# Tuning a nanobody against a sigma-70 region 4 protein

The target, an RNA polymerase sigma-70 region 4 domain-containing protein from Tsukamurella: MGRRTRTTDAWLRATLPPELYRVLQLRVTQGRTVDETAALLRTTPQAVRLQQHRALERIRCGLARSDAEAG

The starting binder, a 124-residue nanobody: QVQLVETGGGLVQPGGSLRLSCTASGFLSRYDVINWVRQAPGKGLEWLSGINLNGGRKSYADSVKGRFTISRDNAKNTLYLQMNSLQPDDTAVYFCARGPNLPGFQLRDLYDYWGQGTQVTVSS

The site lies on the target's helices. It includes nonpolar residues (W11, L12, L24, V28, L56, I59, L63, A64) and polar or charged ones (T8, R27, T29, Q52, H53, E57, R60, D67). Residues are numbered sequentially along each chain, without an antibody numbering scheme, and every substitution is in the binder. All structures and changes in binding here are computed predictions, not laboratory measurements.

## 1. N54→R

Does the N54→R mutant gain or lose affinity compared with the starting design? It is predicted to gain affinity, and the substitution is carried forward.

In CDR2, N54 only grazes the target's D67. Arginine is longer and positively charged, and it forms a salt bridge with that aspartate. D67 already pairs with the binder's R30, but it appears to have room for another basic partner.

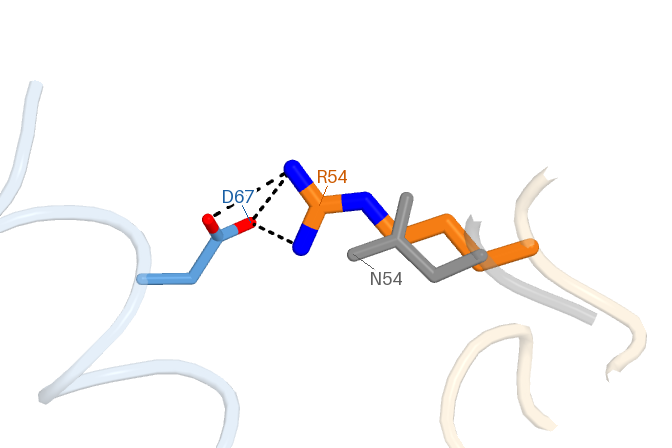
N54→R beside target D67, with the old side chain in gray, the new one in orange and the target in blue. Throughout, dashed lines are the polar contacts of just the one model drawn; the discussion ignores those that don't recur across predictions.

## 2. Y31→H

What is the verdict on Y31→H? Detrimental to predicted binding, so Y31 stays.

This CDR1 tyrosine rests against the target's L63, A64 and D67 and hydrogen-bonds to D67. With histidine, the binder cannot be placed reliably. The smaller, more polar ring probably cannot both cover the nonpolar patch and reach the aspartate.

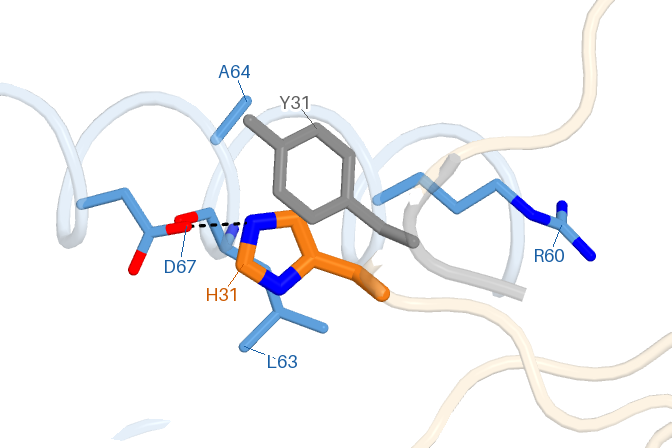
Y31→H with target R60, L63, A64 and D67.

## 3. P100→V

Does P100→V make a better or a worse binder? A better one, by prediction, and it becomes the best design so far.

In CDR3, P100 lies against the target's L56, I59 and R60. Valine keeps L56 and R60 but gives up I59. Elsewhere, binder R98 gains a salt bridge to target E57 and binder L110 meets target R27, while binder Y111 loses a backbone hydrogen bond to target Q52. Removing proline's backbone constraint may let the loop settle more favorably.

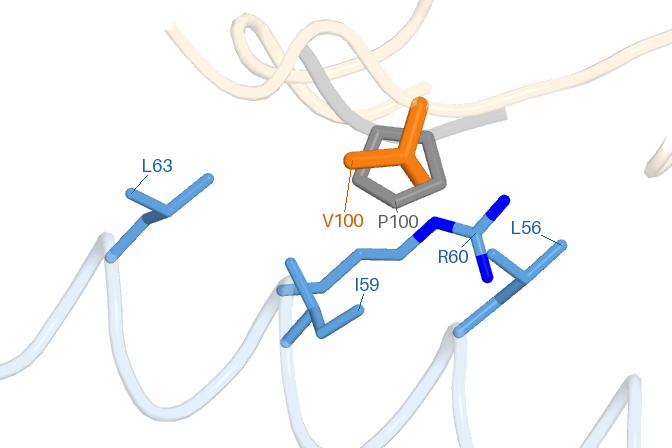
P100→V with target L56, I59, R60 and L63.

## 4. G104→S and R108→Y

Is affinity gained or lost with G104→S and R108→Y together? The mutant is predicted to lose affinity against the best design so far, and neither substitution is kept.

CDR3 position 104 skims the target's T8 as either glycine or serine. R108 brushes target V28, whereas tyrosine finds no stable partner. Binder V100 picks up packing against target I59. These contacts do not explain the loss, and neither substitution can be singled out.

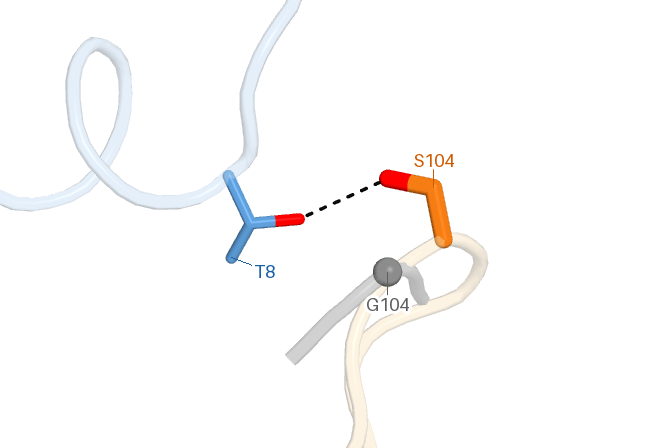
G104→S near target T8.

## 5. D32→L

What is the verdict on D32→L? Strongly detrimental in the prediction, so D32 remains.

This CDR1 aspartate forms a salt bridge with the target's R60. Leucine has a similar branched shape but no charge, and the mutant yields no trustworthy bound structure. The likely lesson is that R60 needs an acidic partner here, which a hydrocarbon side chain cannot replace.

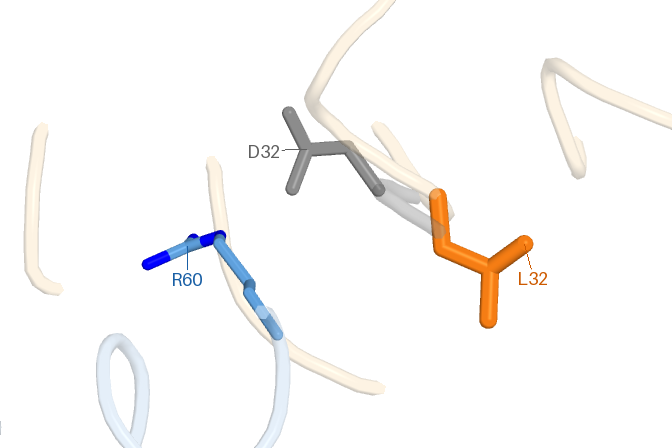
D32→L near target R60, with the mutant overlaid on the earlier design's pose.

## 6. Y31→N and L102→F

Do Y31→N and L102→F give a better or a worse binder? A far worse one is predicted, and both are dropped.

Beforehand, Y31 covers the target's L63, A64 and D67, while L102 in CDR3 nestles against target T8, W11 and L12. The mutant's placement is too uncertain to describe new contacts. Asparagine removes an aromatic surface, and phenylalanine may crowd the space that leucine fills. Either or both could be responsible.

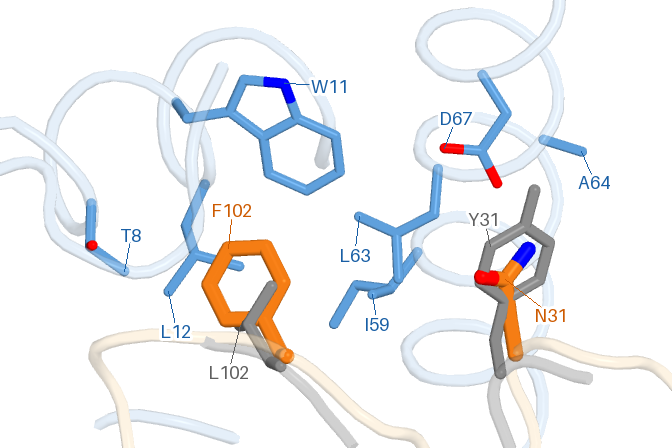
Y31→N and L102→F with target T8, W11, L12, I59, L63, A64 and D67.

## 7. R30→K and L110→V

Does the mutant carrying R30→K and L110→V gain or lose affinity? It gains predicted affinity, and both substitutions join the best design so far.

In CDR1, lysine preserves arginine's salt bridge to the target's D67. In CDR3, L110 touches target R27, V28, Q52 and L56; valine keeps Q52 and L56 and exchanges the others for L24. The shorter side chain may fit this surface more neatly, but the gain can only be credited to the pair.

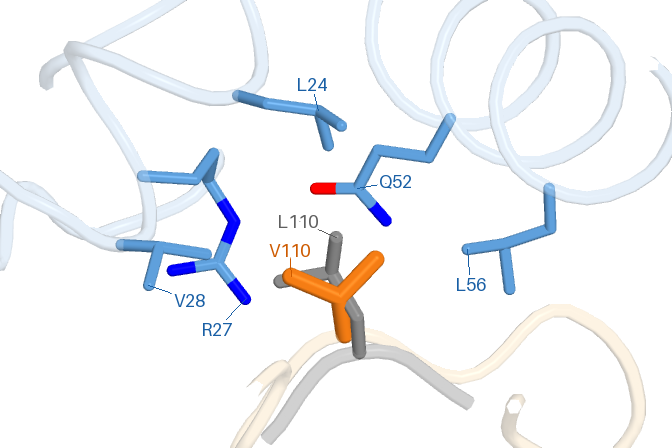
L110→V with target L24, R27, V28, Q52 and L56.

## 8. R98→E and N101→M

What is the verdict on R98→E with N101→M? Highly detrimental to modelled binding, so neither is retained.

R98, at the start of CDR3, bridges to the target's E57 while sitting near the like-charged target R60. Glutamate loses the bridge and hardly reaches R60. Position 101 only grazes target L63 with either side chain. New packing appears, of binder L102, L107 and V110 against target I59, V28 and R27 respectively, but does not compensate. The charge reversal is a plausible cause, though this mutant does not isolate it.

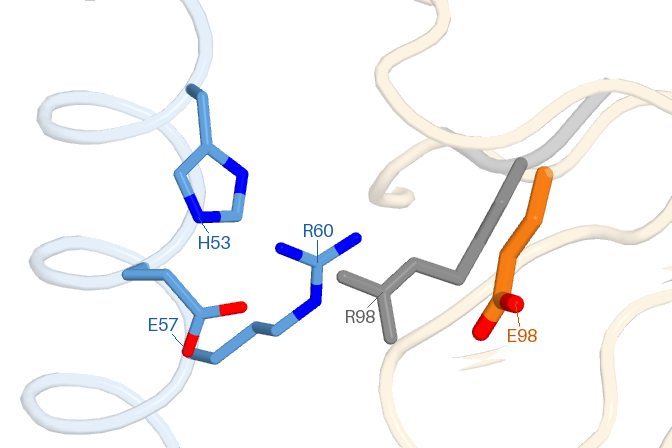
R98→E with target H53, E57 and R60.

## 9. D112→E and Y113→R

Is the binder better or worse with D112→E and Y113→R? Worse, as computed, and both original CDR3 residues stay.

D112 hydrogen-bonds to the target's H53, lies against H53 and L56, and forms a salt bridge with R60, close to the like-charged E57. Glutamate reproduces all of this. Y113 leans on target H53, whereas arginine makes no lasting contact. The lost aromatic packing may explain the decline, although a cost from the longer acid cannot be excluded.

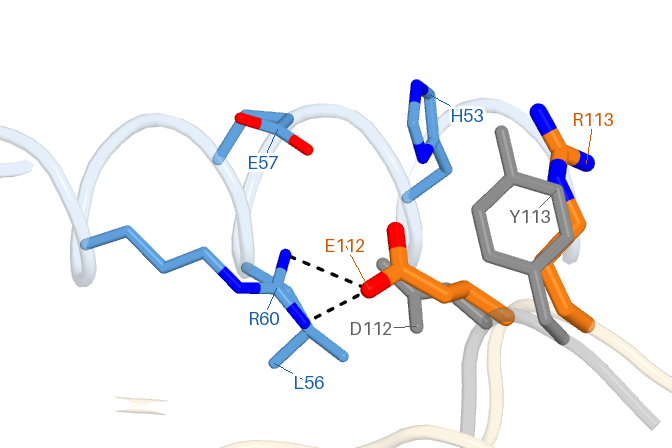
D112→E and Y113→R with target H53, L56, E57 and R60.

## 10. G99→S

Does G99→S raise or lower affinity? It is predicted to raise it, and this mutant becomes the best design so far.

Glycine and serine alike make only glancing contact with the target's L56 and R60. The differences lie further along CDR3: binder L102 gains target I59, and binder F105 and L107 both gain target L24, while F105 leaves target T8. Serine is less flexible than glycine and may favor a loop shape that seats these hydrophobic side chains better.

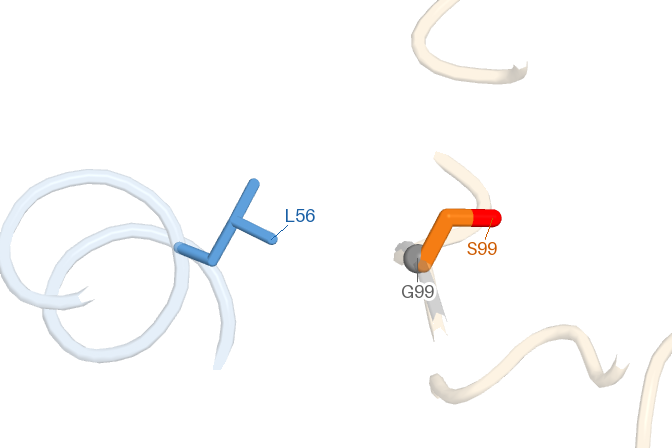
G99→S near target L56.

## 11. L107→F

What is the verdict on L107→F? Detrimental to expected binding, so leucine is kept.

L107 in CDR3 sits against the target's L24 and L56, and phenylalanine reaches I59 as well. Its neighbors rearrange: binder V100 trades target L56 and R60 for I59, and binder L102 loses I59. Binder F105 gains target T8, and binder V110 gains target R27. The larger ring seems to make its extra contact at the expense of the surrounding fit.

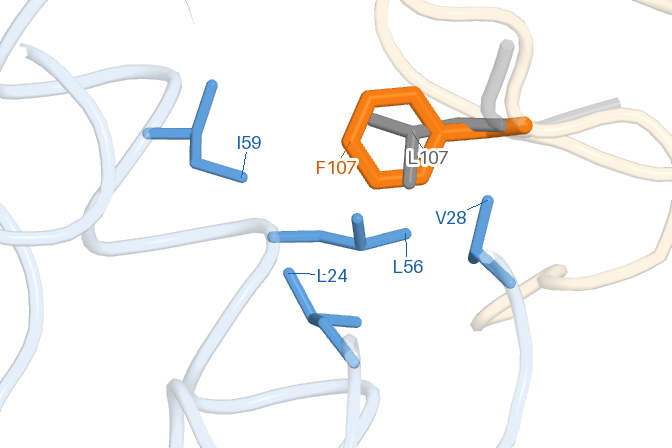
L107→F with target L24, V28, L56 and I59.

## 12. V100→W

Does V100→W turn this into a better or a worse binder? A much worse one, according to the prediction, and V100 stays.

Valine fits against the target's L56 and R60, while tryptophan leaves the binder without a dependable docked position. Proline and valine, both compact, are accommodated here, which suggests that the space is too tight for a bulky indole ring.

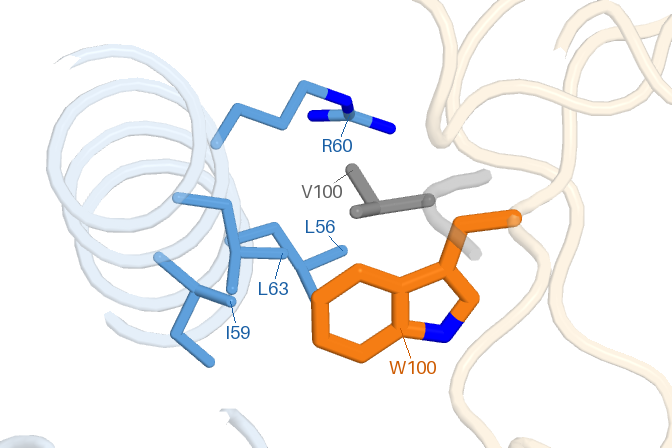
V100→W with target L56, I59, R60 and L63.

## 13. R98→E and F105→V

Does combining R98→E with F105→V gain or lose affinity? A large loss is predicted, and the pair is discarded.

Glutamate again gives up the salt bridge to the target's E57 and scarcely meets R60. In CDR3, F105 spans target L12, L24 and V28, whereas valine rests only on T8. Binder L102 also loses target I59, and binder L107 loses target L24 and L56. Both charge pairing and hydrophobic packing suffer, so the share due to F105→V is unknown.

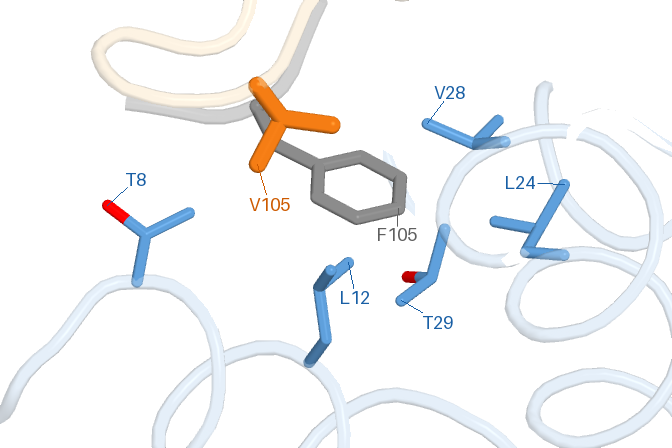
F105→V with target T8, L12, L24, V28 and T29.

## 14. F105→Y

What is the verdict on F105→Y? Roughly neutral for predicted binding, and the best design so far keeps F105.

Tyrosine maintains the contacts with the target's L12 and V28 and touches T8 in place of L24. Binder L107 loses its packing against target L56. The aromatic ring probably does most of the work here, with the added hydroxyl tolerated but bringing no evident benefit.

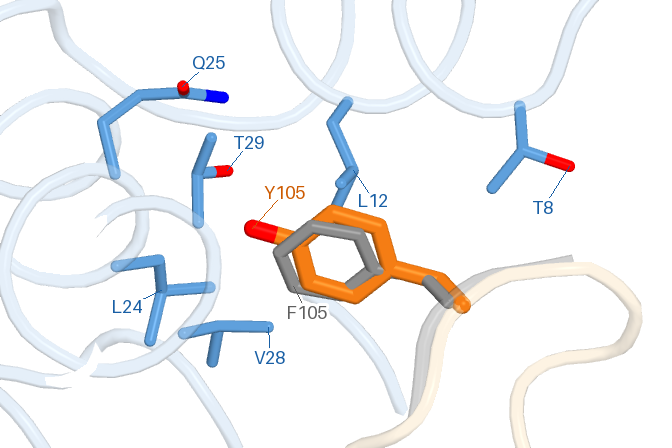
F105→Y with target T8, L12, L24, Q25, V28 and T29.

## 15. D112→S

Does D112→S make a better or a worse binder? A worse one is expected, so D112 remains.

Serine still lies against the target's H53 and L56, with a backbone hydrogen bond to H53. It removes the negative charge near target E57, but the salt bridge to target R60 becomes an ordinary hydrogen bond. Pairing with R60 is apparently worth more than relieving the repulsion from E57.

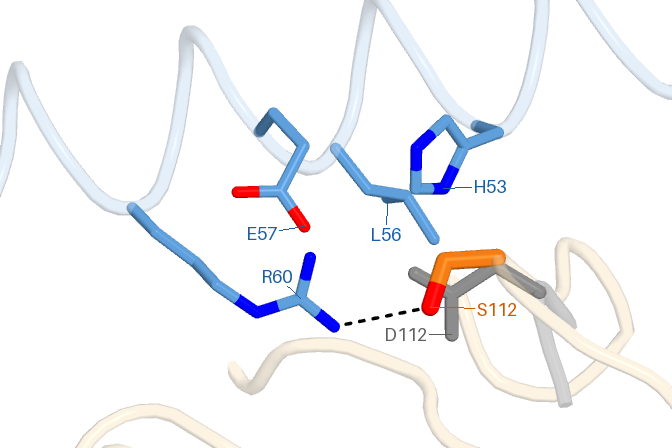
D112→S with target H53, L56, E57 and R60.

## 16. R98→Y

Does the R98→Y mutant gain or lose affinity? It loses a great deal of predicted affinity and is set aside.

Tyrosine gives up arginine's salt bridge with the target's E57 and finds no consistent contact in return. Here position 98 changes alone, and the outcome agrees with both mutants containing R98→E. The bridge to E57 seems to outweigh any cost of placing a positive charge near target R60.

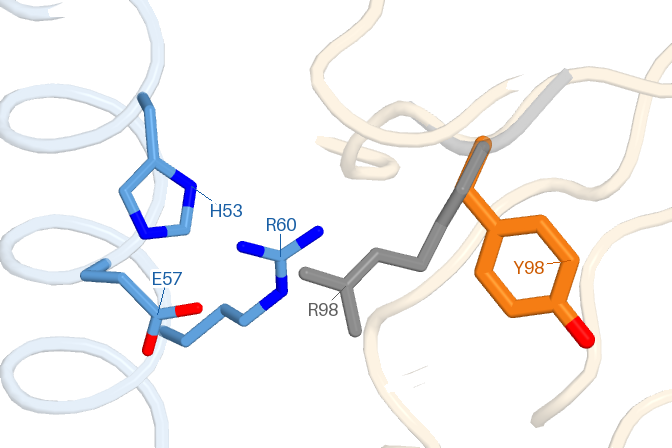
R98→Y with target H53, E57 and R60.

## 17. D109→H

What is the verdict on D109→H? Neutral, with computed affinity about the same, so D109 is left in place.

With either residue, this CDR3 position makes a backbone hydrogen bond to the target's R27. Such a bond need not depend on the binder's side chain, which probably explains why a change in both shape and charge matters so little.

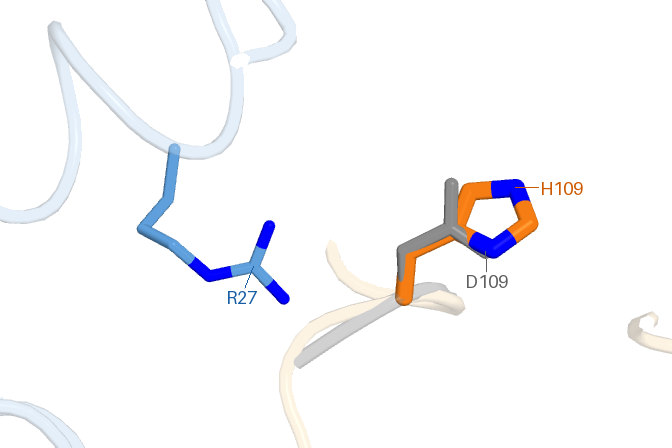
D109→H beside target R27.

## 18. S99→E

Is the binder better or worse with S99→E? Far worse in the prediction, and S99 is retained.

Serine only brushes the target's L56 and R60, and with glutamate no reliable complex emerges. Since glycine and serine both fit, the position probably needs a small residue. A long, charged side chain may disturb the base of CDR3, though there are no contacts to confirm this.

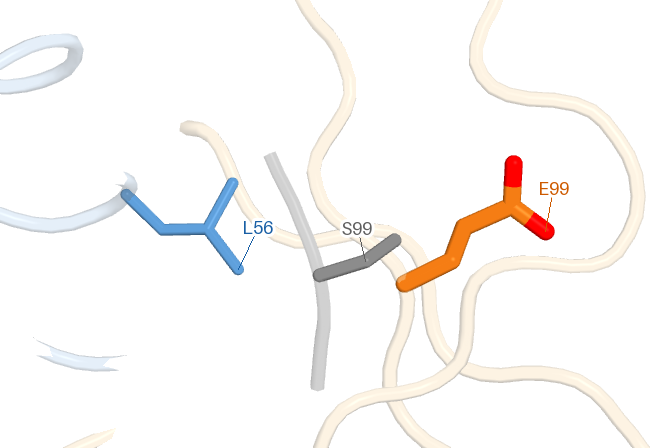
S99→E near target L56.

## The best design and what the target wants

The best design overall is mutant 10, which carries R30→K, N54→R, G99→S, P100→V and L110→V. It is predicted to bind far better than the starting design, and its interface is modelled with confidence.

Its sequence: QVQLVETGGGLVQPGGSLRLSCTASGFLSKYDVINWVRQAPGKGLEWLSGINLRGGRKSYADSVKGRFTISRDNAKNTLYLQMNSLQPDDTAVYFCARSVNLPGFQLRDVYDYWGQGTQVTVSS

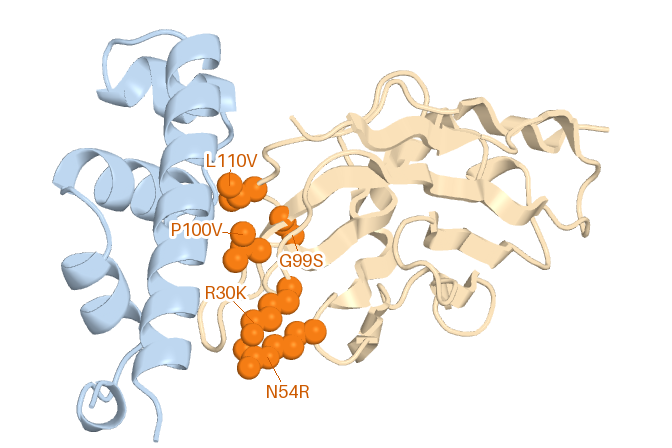
The whole final complex, with the target in pale blue, the binder in pale orange and the side chains that differ from the start as orange spheres.

The predictions favor a binder that complements the target's charges. Target R60 takes acidic partners at binder positions 32 and 112, and target E57 takes arginine at 98. Target D67 pairs with basic residues at 30 and 54 and hydrogen-bonds to tyrosine at 31, whose ring also covers target L63 and A64.

On the nonpolar surface, the predictions favor CDR3 side chains of well-matched size: valine at 100, leucine at 107, and phenylalanine or tyrosine at 105. Binder L102, V110 and Y113 complete the packing, although none is varied alone. Serine at 99 appears to help by shaping the loop, while position 109 accepts either aspartate or histidine.

The changes to avoid, on these predictions, are removing the salt bridges at binder positions 32, 98 and 112, replacing Y31 with a smaller polar residue, adding bulky rings at 100 or 107, and placing a long acidic side chain at 99.